# Side-chain substitutions in a minibinder for a 5'-deoxynucleotidase

Target, a 5'-deoxynucleotidase from Methanonatronarchaeia (possibly one domain of it): MCKEIDVESLKTLFQLKEEKRSGWVLKGIGDPESVADHSWGTAILALLFHGNLELDKCLKMALIHDILEVETGDIPKSKLESKQDVEAKKKKEAKALKKLQKELDSELLDSYIEYKKQSSREALFVKDMDLIDMCLQACIYQENKKDVFADKENDFDSLDGFFETTEPDLSTDIGVKLFKEIKSNYKSIE

Starting binder, 92 residues: QDEADEEERERAADVLGFLVYFFLVIEAFIEIVEEEGDMDDEVVEFIQYMLERAIEAFQEYLEEFEDEATPEQREEAQEMLERAQEYLAEFQ

Here is the predicted structure of the unmutated complex.
């Protein structure tokens, strides 16, 4: 039984290829990676380092974990900002769900929920790979800093903060090992 | 040896925050669909599925975090569970 083909729904999904990662924009990266680029990076890290975890779960979660960001931007925290901010975010996510409803079958929705709950070994691992993707991308941007920063006359923010916020959030042995190697590489860049 | 530690209490808060937020998004989805008149069978099945997942998630939360959640957090989870069940009943 084939899923019904809806090209407009697929085109909505593909907007992730154009949605720029807001964290890099805030740091002055002129043409930063897309949300889709990030999701691919998370998935390839999961493919390489999943060990004995269930690979199909890891890949599904990696590919879809930011799927609603086509409308919303950053993932909400457990303690929410103003009531107006929360209301605006929830309306945007509801619109994203409506746009993507035909593509979000039960299997994909379950994967999204599993990831967001952080309740399984696979979800914890994929979250680490999400964070590792970001740190690895920071190394790449740091190596190319004169080419990638949009305004050379502004004070450049260092990318150190991405490493500082990542270290306490890592949950897996492989995530910690990868982080240490990537941080060492980052510090060696001048 | 304390079964609840700071990390587990933080996780209990984070999970509840996500679940409450997820349910509120389901409510907003229902409102949008009702206003636009797009309540066909496929959309109803999607709503039912989302509500069923929310119900299961709140039930699981109450079991998993019995000791780590505060009384207020358990009360909120129970309230959201009951609201989700009421919605599901409206969609057959």
């Amino acid at each position: 039984m084939c899923k019904e083909i809806d090209v407009e729904s697929l085109k909505t999904l593909f907007q992730l290829k154009e949605e720029k990662r807001s964290g890099w924009v805030l740091k002055g990266i002129g043409d930063p990676e897309s949300v889709a680029d990030h999701s691919w990076g998370t998935a390839i890290l999961a493919l390489l380092f999943h060990g004995n975890l269930e690979l199909d779960k890891c890949l599904k979660m990696a590919l879809i974990h930011d799927i609603l960001e086509v409308e919303t931007g950053d993932i909400p925290k457990s303690k929410l900002e103003s009531k107006q901010d929360v209301e605006a975010k929830k309306k945007k996510e509801a619109k994203a769900l409506k746009k993507l409803q035909k593509e979000l079958d039960s299997e994909l929705l379950d994967s999204y929920i599993e990831y967001k709950k952080q309740s399984s070994r696979e979800a914890l691992f994929v979250k680490d790979m999400d964070l590792i993707d970001m740190c690895l991308q920071a190394c790449i941007y740091q190596e190319n800093k004169k080419d990638v920063f949009a305004d050379k006359e502004n004070d450049f923010d260092s990318l150190d903060g991405f490493f500082e916020t990542t270290e306490p959030d890592l949950s897996t042995d492989i995530g910690v090992k990868l982080f240490k190697e990537i941080k060492s590489n980052y510090k060696s860049i001048e | 040896q304390d079964e609840a530690d700071e990390e587990e209490r933080e996780r209990a808060a984070d999970v509840l925050g996500f679940l409450v937020y997820f349910f509120l998004v389901i409510e907003a989805f229902i409102e949008i669909v009702e206003e636009e008149g797009d309540m066909d069978d496929e959309v109803v099945e999607f709503i039912q599925y989302m509500l069923e997942r929310a119900i299961e998630a709140f039930q699981e939360y109450l079991e998993e975090f019995e000791d780590e959640a505060t009384p207020e957090q358990r009360e909120e989870a129970q309230e959201m569970l009951e609201r989700a069940q009421e919605y599901l009943a409206e969609f057959q």

The site is a helical surface where target Ala94, Leu97, Leu109 and Ile113 lie among lysines, including Lys90, Lys98 and Lys117. The binder covers it with its first two helices and their connecting loop. All structures here are models, and all outcomes are predicted from them rather than measured.

Each mutant is made from the current lead, initially the starting binder, and compared with it. Substitutions are always in the binder.

## Glycine 17 to serine, arginine 53 to tyrosine

The predicted effect is negative, and the pair is dropped. Position 17 in helix 1 makes no lasting target contact either way, and Tyr53 in helix 2 rests on target Ile113 as the arginine does. These contacts do not explain the loss.

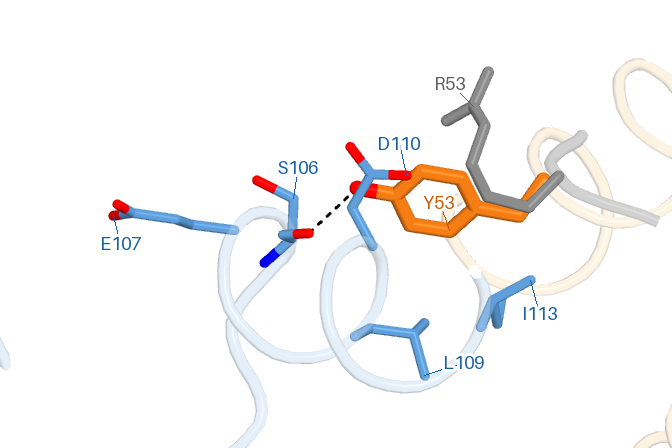
Arginine 53 to tyrosine near target Asp110 and Ile113, with the old side chain gray, the new one orange and target residues blue. Each close-up shows one of several predicted models, with close polar atoms joined by dashes; the text goes by what most predictions agree on, which may be fewer bonds.

## Tyrosine 21 to glutamate, isoleucine 32 to methionine

Computed binding holds about level, so neither is kept. In helix 1, Tyr21 lies against target Lys89, Lys90 and Glu93 and hydrogen-bonds to both lysines' backbones, whereas Glu21 finds no stable partner. Met32 preserves the contacts with target Ala94, Lys95 and Lys98. The tyrosine may matter less than its contacts suggest.

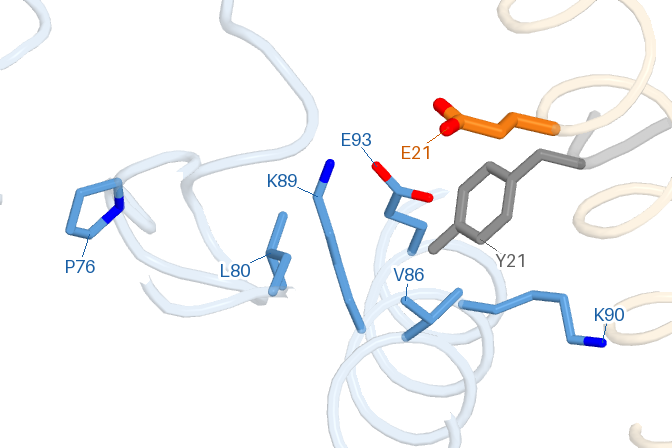
Tyrosine 21 to glutamate, with target Lys89, Lys90 and Glu93.

## Arginine 11 to methionine, alanine 13 to glutamine, leucine 19 to methionine

The predicted effect is neutral, and the lead is unchanged. Along helix 1, Met11 meets target Ser119 more fully than the arginine does, Met19 largely loses leucine's contact with target Lys117, and position 13 stays unengaged. Gain and loss may cancel.

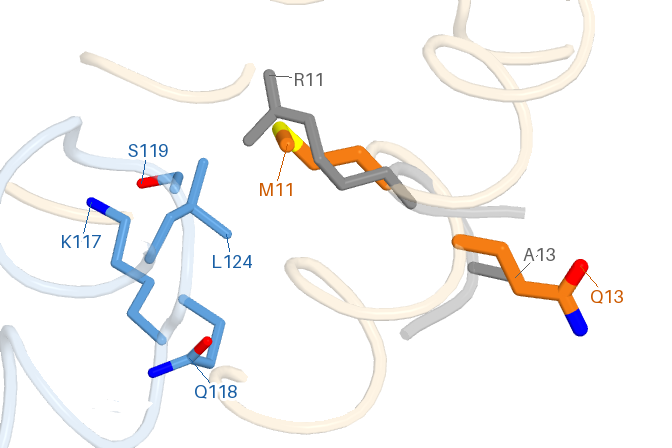
Arginine 11 to methionine and alanine 13 to glutamine, with target Lys117, Gln118 and Ser119.

## Alanine 28 to lysine, tyrosine 49 to glutamate

This mutant is predicted to bind about as well as the lead and is set aside. Lys28 in helix 1 reaches target Lys91 and Ala94, where alanine only skims the surface. Glu49 in helix 2 gives up most of tyrosine's packing and its hydrogen bond to target Asp110. Binder Arg53 gains a salt bridge to that aspartate, perhaps compensating.

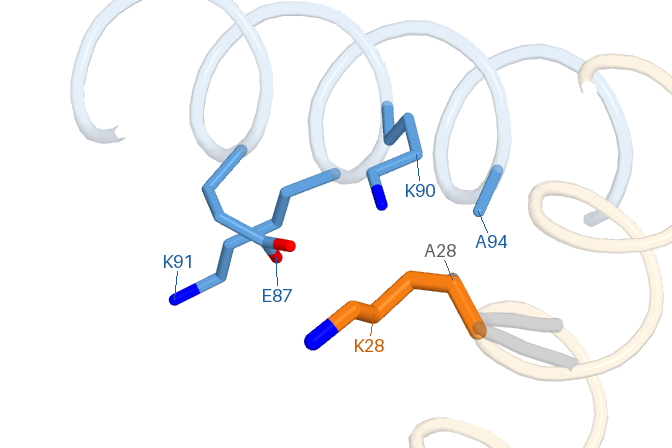
Alanine 28 to lysine, with target Lys90, Lys91 and Ala94.

## Glutamate 36 to arginine, valine 43 to isoleucine

Computed binding goes down sharply, with no reliable placement of the binder, and both are discarded. In the lead, Glu36 at the end of helix 1 forms a salt bridge with target Lys98, while Val43 in helix 2 grazes target Gln101. Arginine plausibly turns attraction into repulsion, though the isoleucine may contribute too.

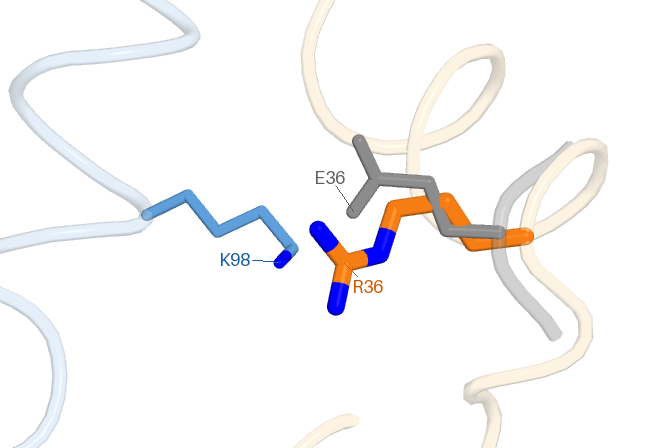
Glutamate 36 to arginine, laid onto the earlier design's pose beside target Lys98.

## Valine 15 to methionine, phenylalanine 18 to arginine, valine 43 to threonine

The calculation favors this mutant, which becomes the current lead. In helix 1, the longer Met15 turns a glancing contact into packing against target Lys117 and Ser119. Arg18 lies along target Gln118, replacing phenylalanine's contacts with target Lys116 and Lys117. Thr43, similar to valine in size, brings a hydroxyl and hydrogen-bonds to target Gln101. Extra reach and polar pairing may both help.

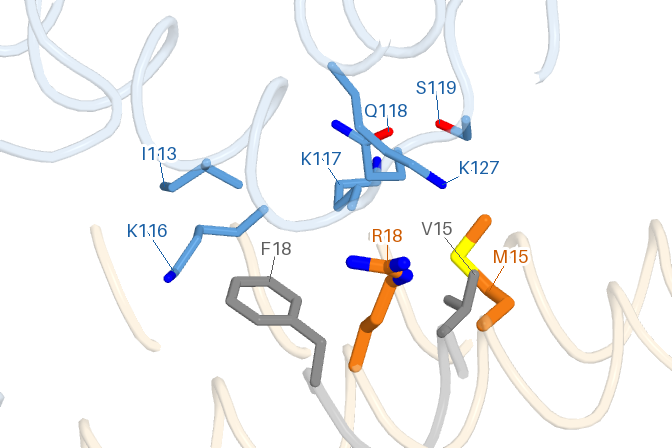
Phenylalanine 18 to arginine and valine 15 to methionine, with target Lys116, Lys117, Gln118 and Ser119.

## Methionine 15 to arginine, phenylalanine 29 to proline, glutamate 42 to isoleucine

The predicted effect is strongly negative, no dependable complex emerges, and the lead stands. Phe29 normally covers target Leu97 and Lys98. Proline removes that ring and, lacking a backbone NH, probably distorts helix 1. Arg15 could also be repelled by target Lys117, which the methionine touches. The replaced Glu42 only brushes target Gln101.

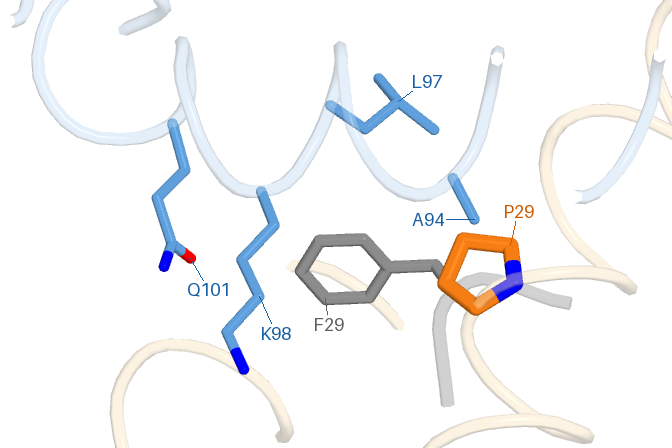
Phenylalanine 29 to proline, with target Ala94, Leu97, Lys98 and Gln101.

## Tyrosine 21 to glutamate, arginine 53 to glutamine

This mutant is predicted to bind more tightly, and both substitutions carry forward. Glu21 trades tyrosine's broad packing and hydrogen bonds for a salt bridge with target Lys90, still lying against it. Gln53 stays on target Ile113 and adds a hydrogen bond to target Lys117.

Both make the binder more negative, which should suit a lysine-rich site. Glu21 also appears in an earlier neutral pair, so the gain may depend on Gln53 or on the changed background.

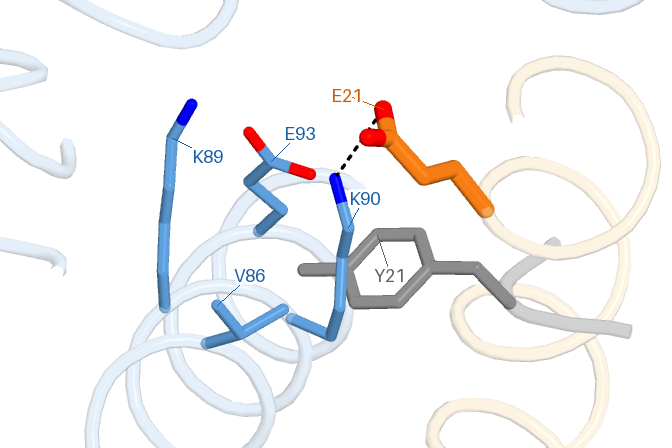
Tyrosine 21 to glutamate, with target Val86, Lys89, Lys90 and Glu93.

## Glutamate 21 to leucine, phenylalanine 46 to leucine

Computed binding goes down, and neither is retained. Leu21 touches target Lys89 but cannot replace the salt bridge to target Lys90. In helix 2, Phe46 spans target Leu97, Gln101, Leu109 and Ile113, of which the smaller leucine reaches only Gln101. Either loss could account for the result.

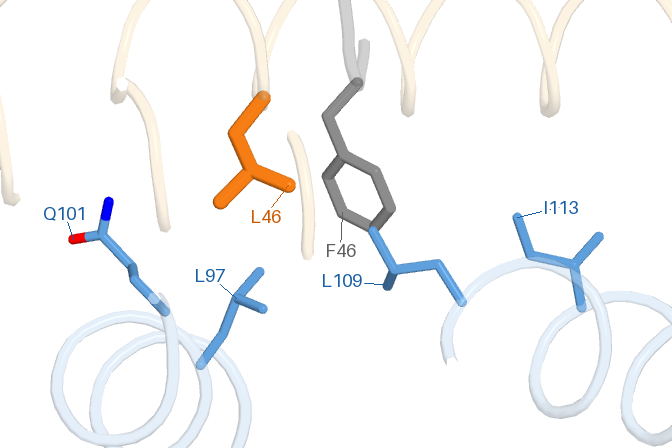
Phenylalanine 46 to leucine, with target Leu97, Gln101, Leu109 and Ile113.

## Glutamate 21 to aspartate, tyrosine 49 to leucine

The pair is disfavored by the calculation and dropped. Asp21 keeps the salt bridge with target Lys90 but, one methylene shorter, loses the packing against it. Leu49 meets target Ile113 as tyrosine does. Reduced reach may matter, although the contacts change too little to give a clear reason.

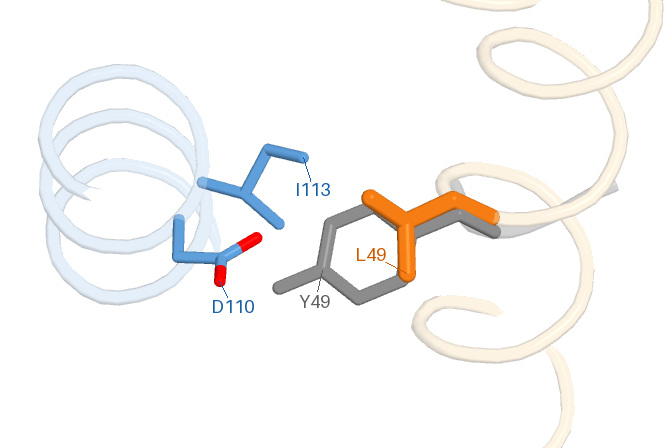
Tyrosine 49 to leucine, with target Asp110 and Ile113.

## Aspartate 40 to valine, glutamate 56 to aspartate

This mutant is predicted to bind more weakly, so the lead stays. Val40 forfeits a salt bridge from the loop to target Lys102, though binder Asp38 picks one up. In helix 2, the shorter Asp56 loses glutamate's bridge to target Lys117. The placement of an acid seems to matter along with its charge.

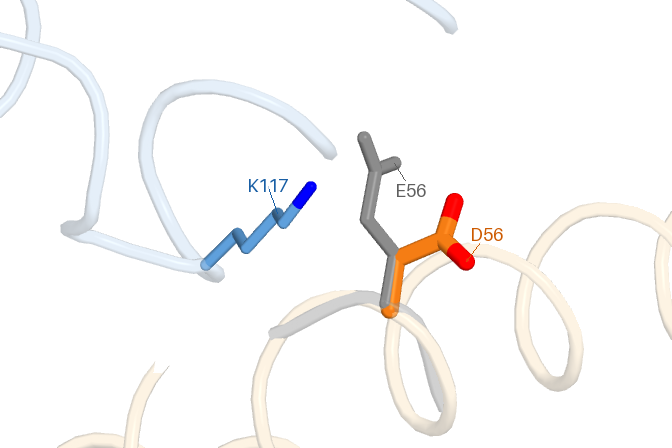
Glutamate 56 to aspartate, with target Lys117.

## Arginine 18 to tyrosine, isoleucine 32 to glutamate, valine 33 to proline

The predicted effect is negative, and none is kept. Tyr18 still touches target Gln118 but lacks arginine's hydrogen bonds to it and to the backbone of target Asp169. Position 32 shifts from target Ala94 and Lys95 to Lys95 and Lys98. Pro33 retains little of valine's contact with target Lys98 and may strain helix 1. The three effects cannot be separated.

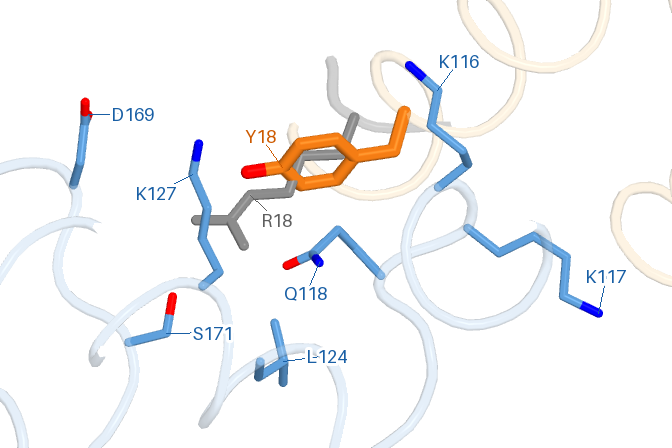
Arginine 18 to tyrosine, with target Gln118, Leu124 and Asp169.

## Alanine 28 to threonine, isoleucine 32 to valine

Computed binding goes up, making this the current lead. Thr28 settles against target Lys90, Lys91 and Ala94, which alanine scarcely reaches, while the smaller Val32 maintains contact with target Ala94 and Lys95. Elsewhere, binder Arg18 gains contact with target Leu124. Filling the space at 28 is a plausible cause, but neither substitution is tested alone.

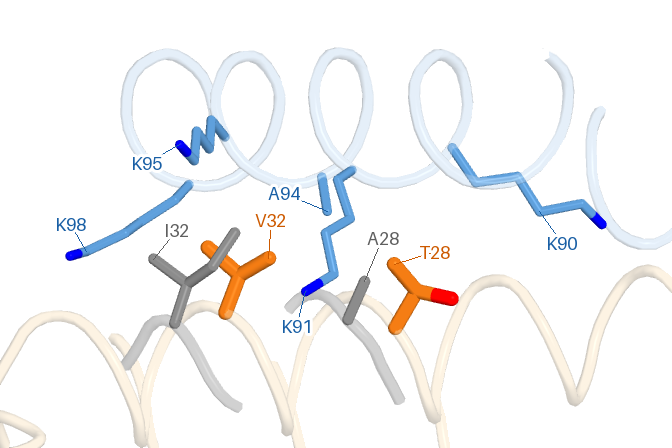
Alanine 28 to threonine and isoleucine 32 to valine, with target Lys90, Lys91, Ala94 and Lys95.

## Arginine 18 to isoleucine, glutamate 21 to aspartate

The calculation disfavors this mutant, and it is discarded. Ile18 remains against target Gln118 but loses arginine's hydrogen bond there and its contact with target Leu124. Asp21 this time fails to keep the salt bridge to target Lys90. Both positions appear to benefit from long polar side chains.

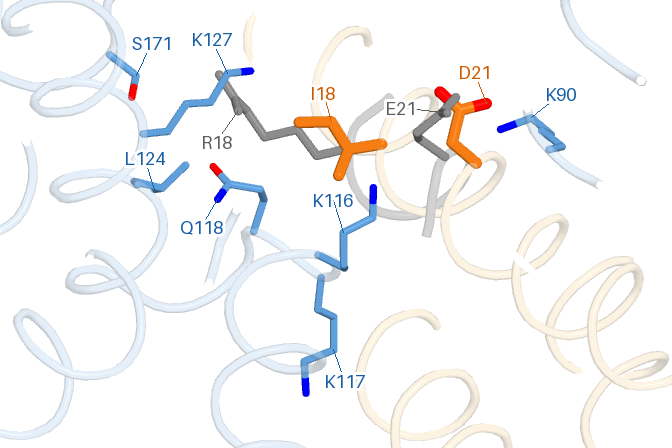
Arginine 18 to isoleucine and glutamate 21 to aspartate, with target Lys90, Gln118 and Leu124.

## Aspartate 5 to alanine, valine 25 to phenylalanine

Computed binding is essentially unchanged, and the pair is not adopted. Position 5, in a loop, has no persistent target contact in either form. In helix 1, Val25 merely grazes target Lys116, while Phe25 lies against target Glu93, Ala94, Leu97 and Lys116. The contacts do not reveal why this extra packing brings no gain.

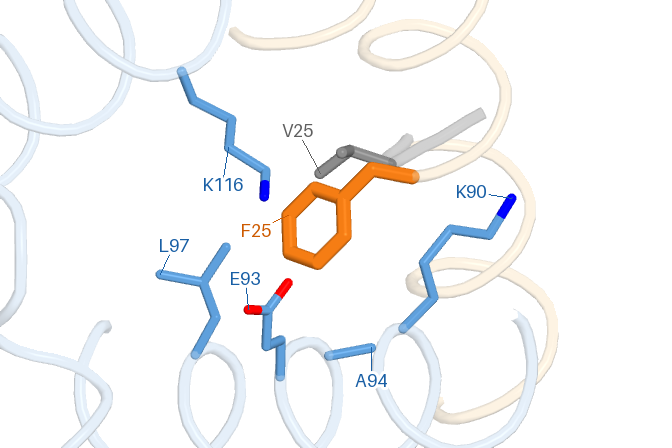
Valine 25 to phenylalanine, with target Glu93, Ala94, Leu97 and Lys116.

## The final design

The best design is the lead that acquires Thr28 and Val32, on top of Met15, Arg18, Glu21, Thr43 and Gln53. It is predicted to bind far more tightly than the starting binder, and its interface is modeled with confidence.

Final sequence: QDEADEEERERAADMLGRLVEFFLVIETFIEVVEEEGDMDDETVEFIQYMLEQAIEAFQEYLEEFEDEATPEQREEAQEMLERAQEYLAEFQ

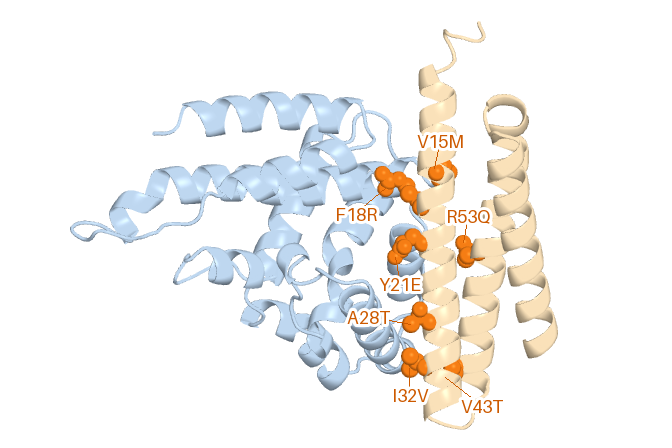
The final complex, with the target pale blue, the binder pale orange and side chains that differ from the start as orange spheres.

## What this target wants from a binder

The predictions favor an aromatic center, with binder Phe22, Phe29, Phe46 and Tyr49 covering the patch around target Leu97, Leu109 and Ile113. Beside it, the binder's compact, branched Thr28 and Val32 fit over target Ala94.

Around that center they favor acids that reach the target's lysines: binder Glu21 to Lys90, Glu31 and Glu35 to Lys91, Glu36 to Lys95 and Lys98, and Asp40 to Lys102. Binder Arg18, Thr43 and Gln53 supply hydrogen bonds to target Gln118, Gln101 and Lys117 respectively, and the binder's flexible Met15 extends to target Ser119.

Disfavored mutants include those that put proline in helix 1, reverse the charge at 36, shorten or remove lysine-facing acids, replace the rings at 46 or 49 with leucine, or give up Arg18. Added bulk at 25 shows no predicted benefit. Because every mutant combines substitutions, these position-by-position preferences remain inferences.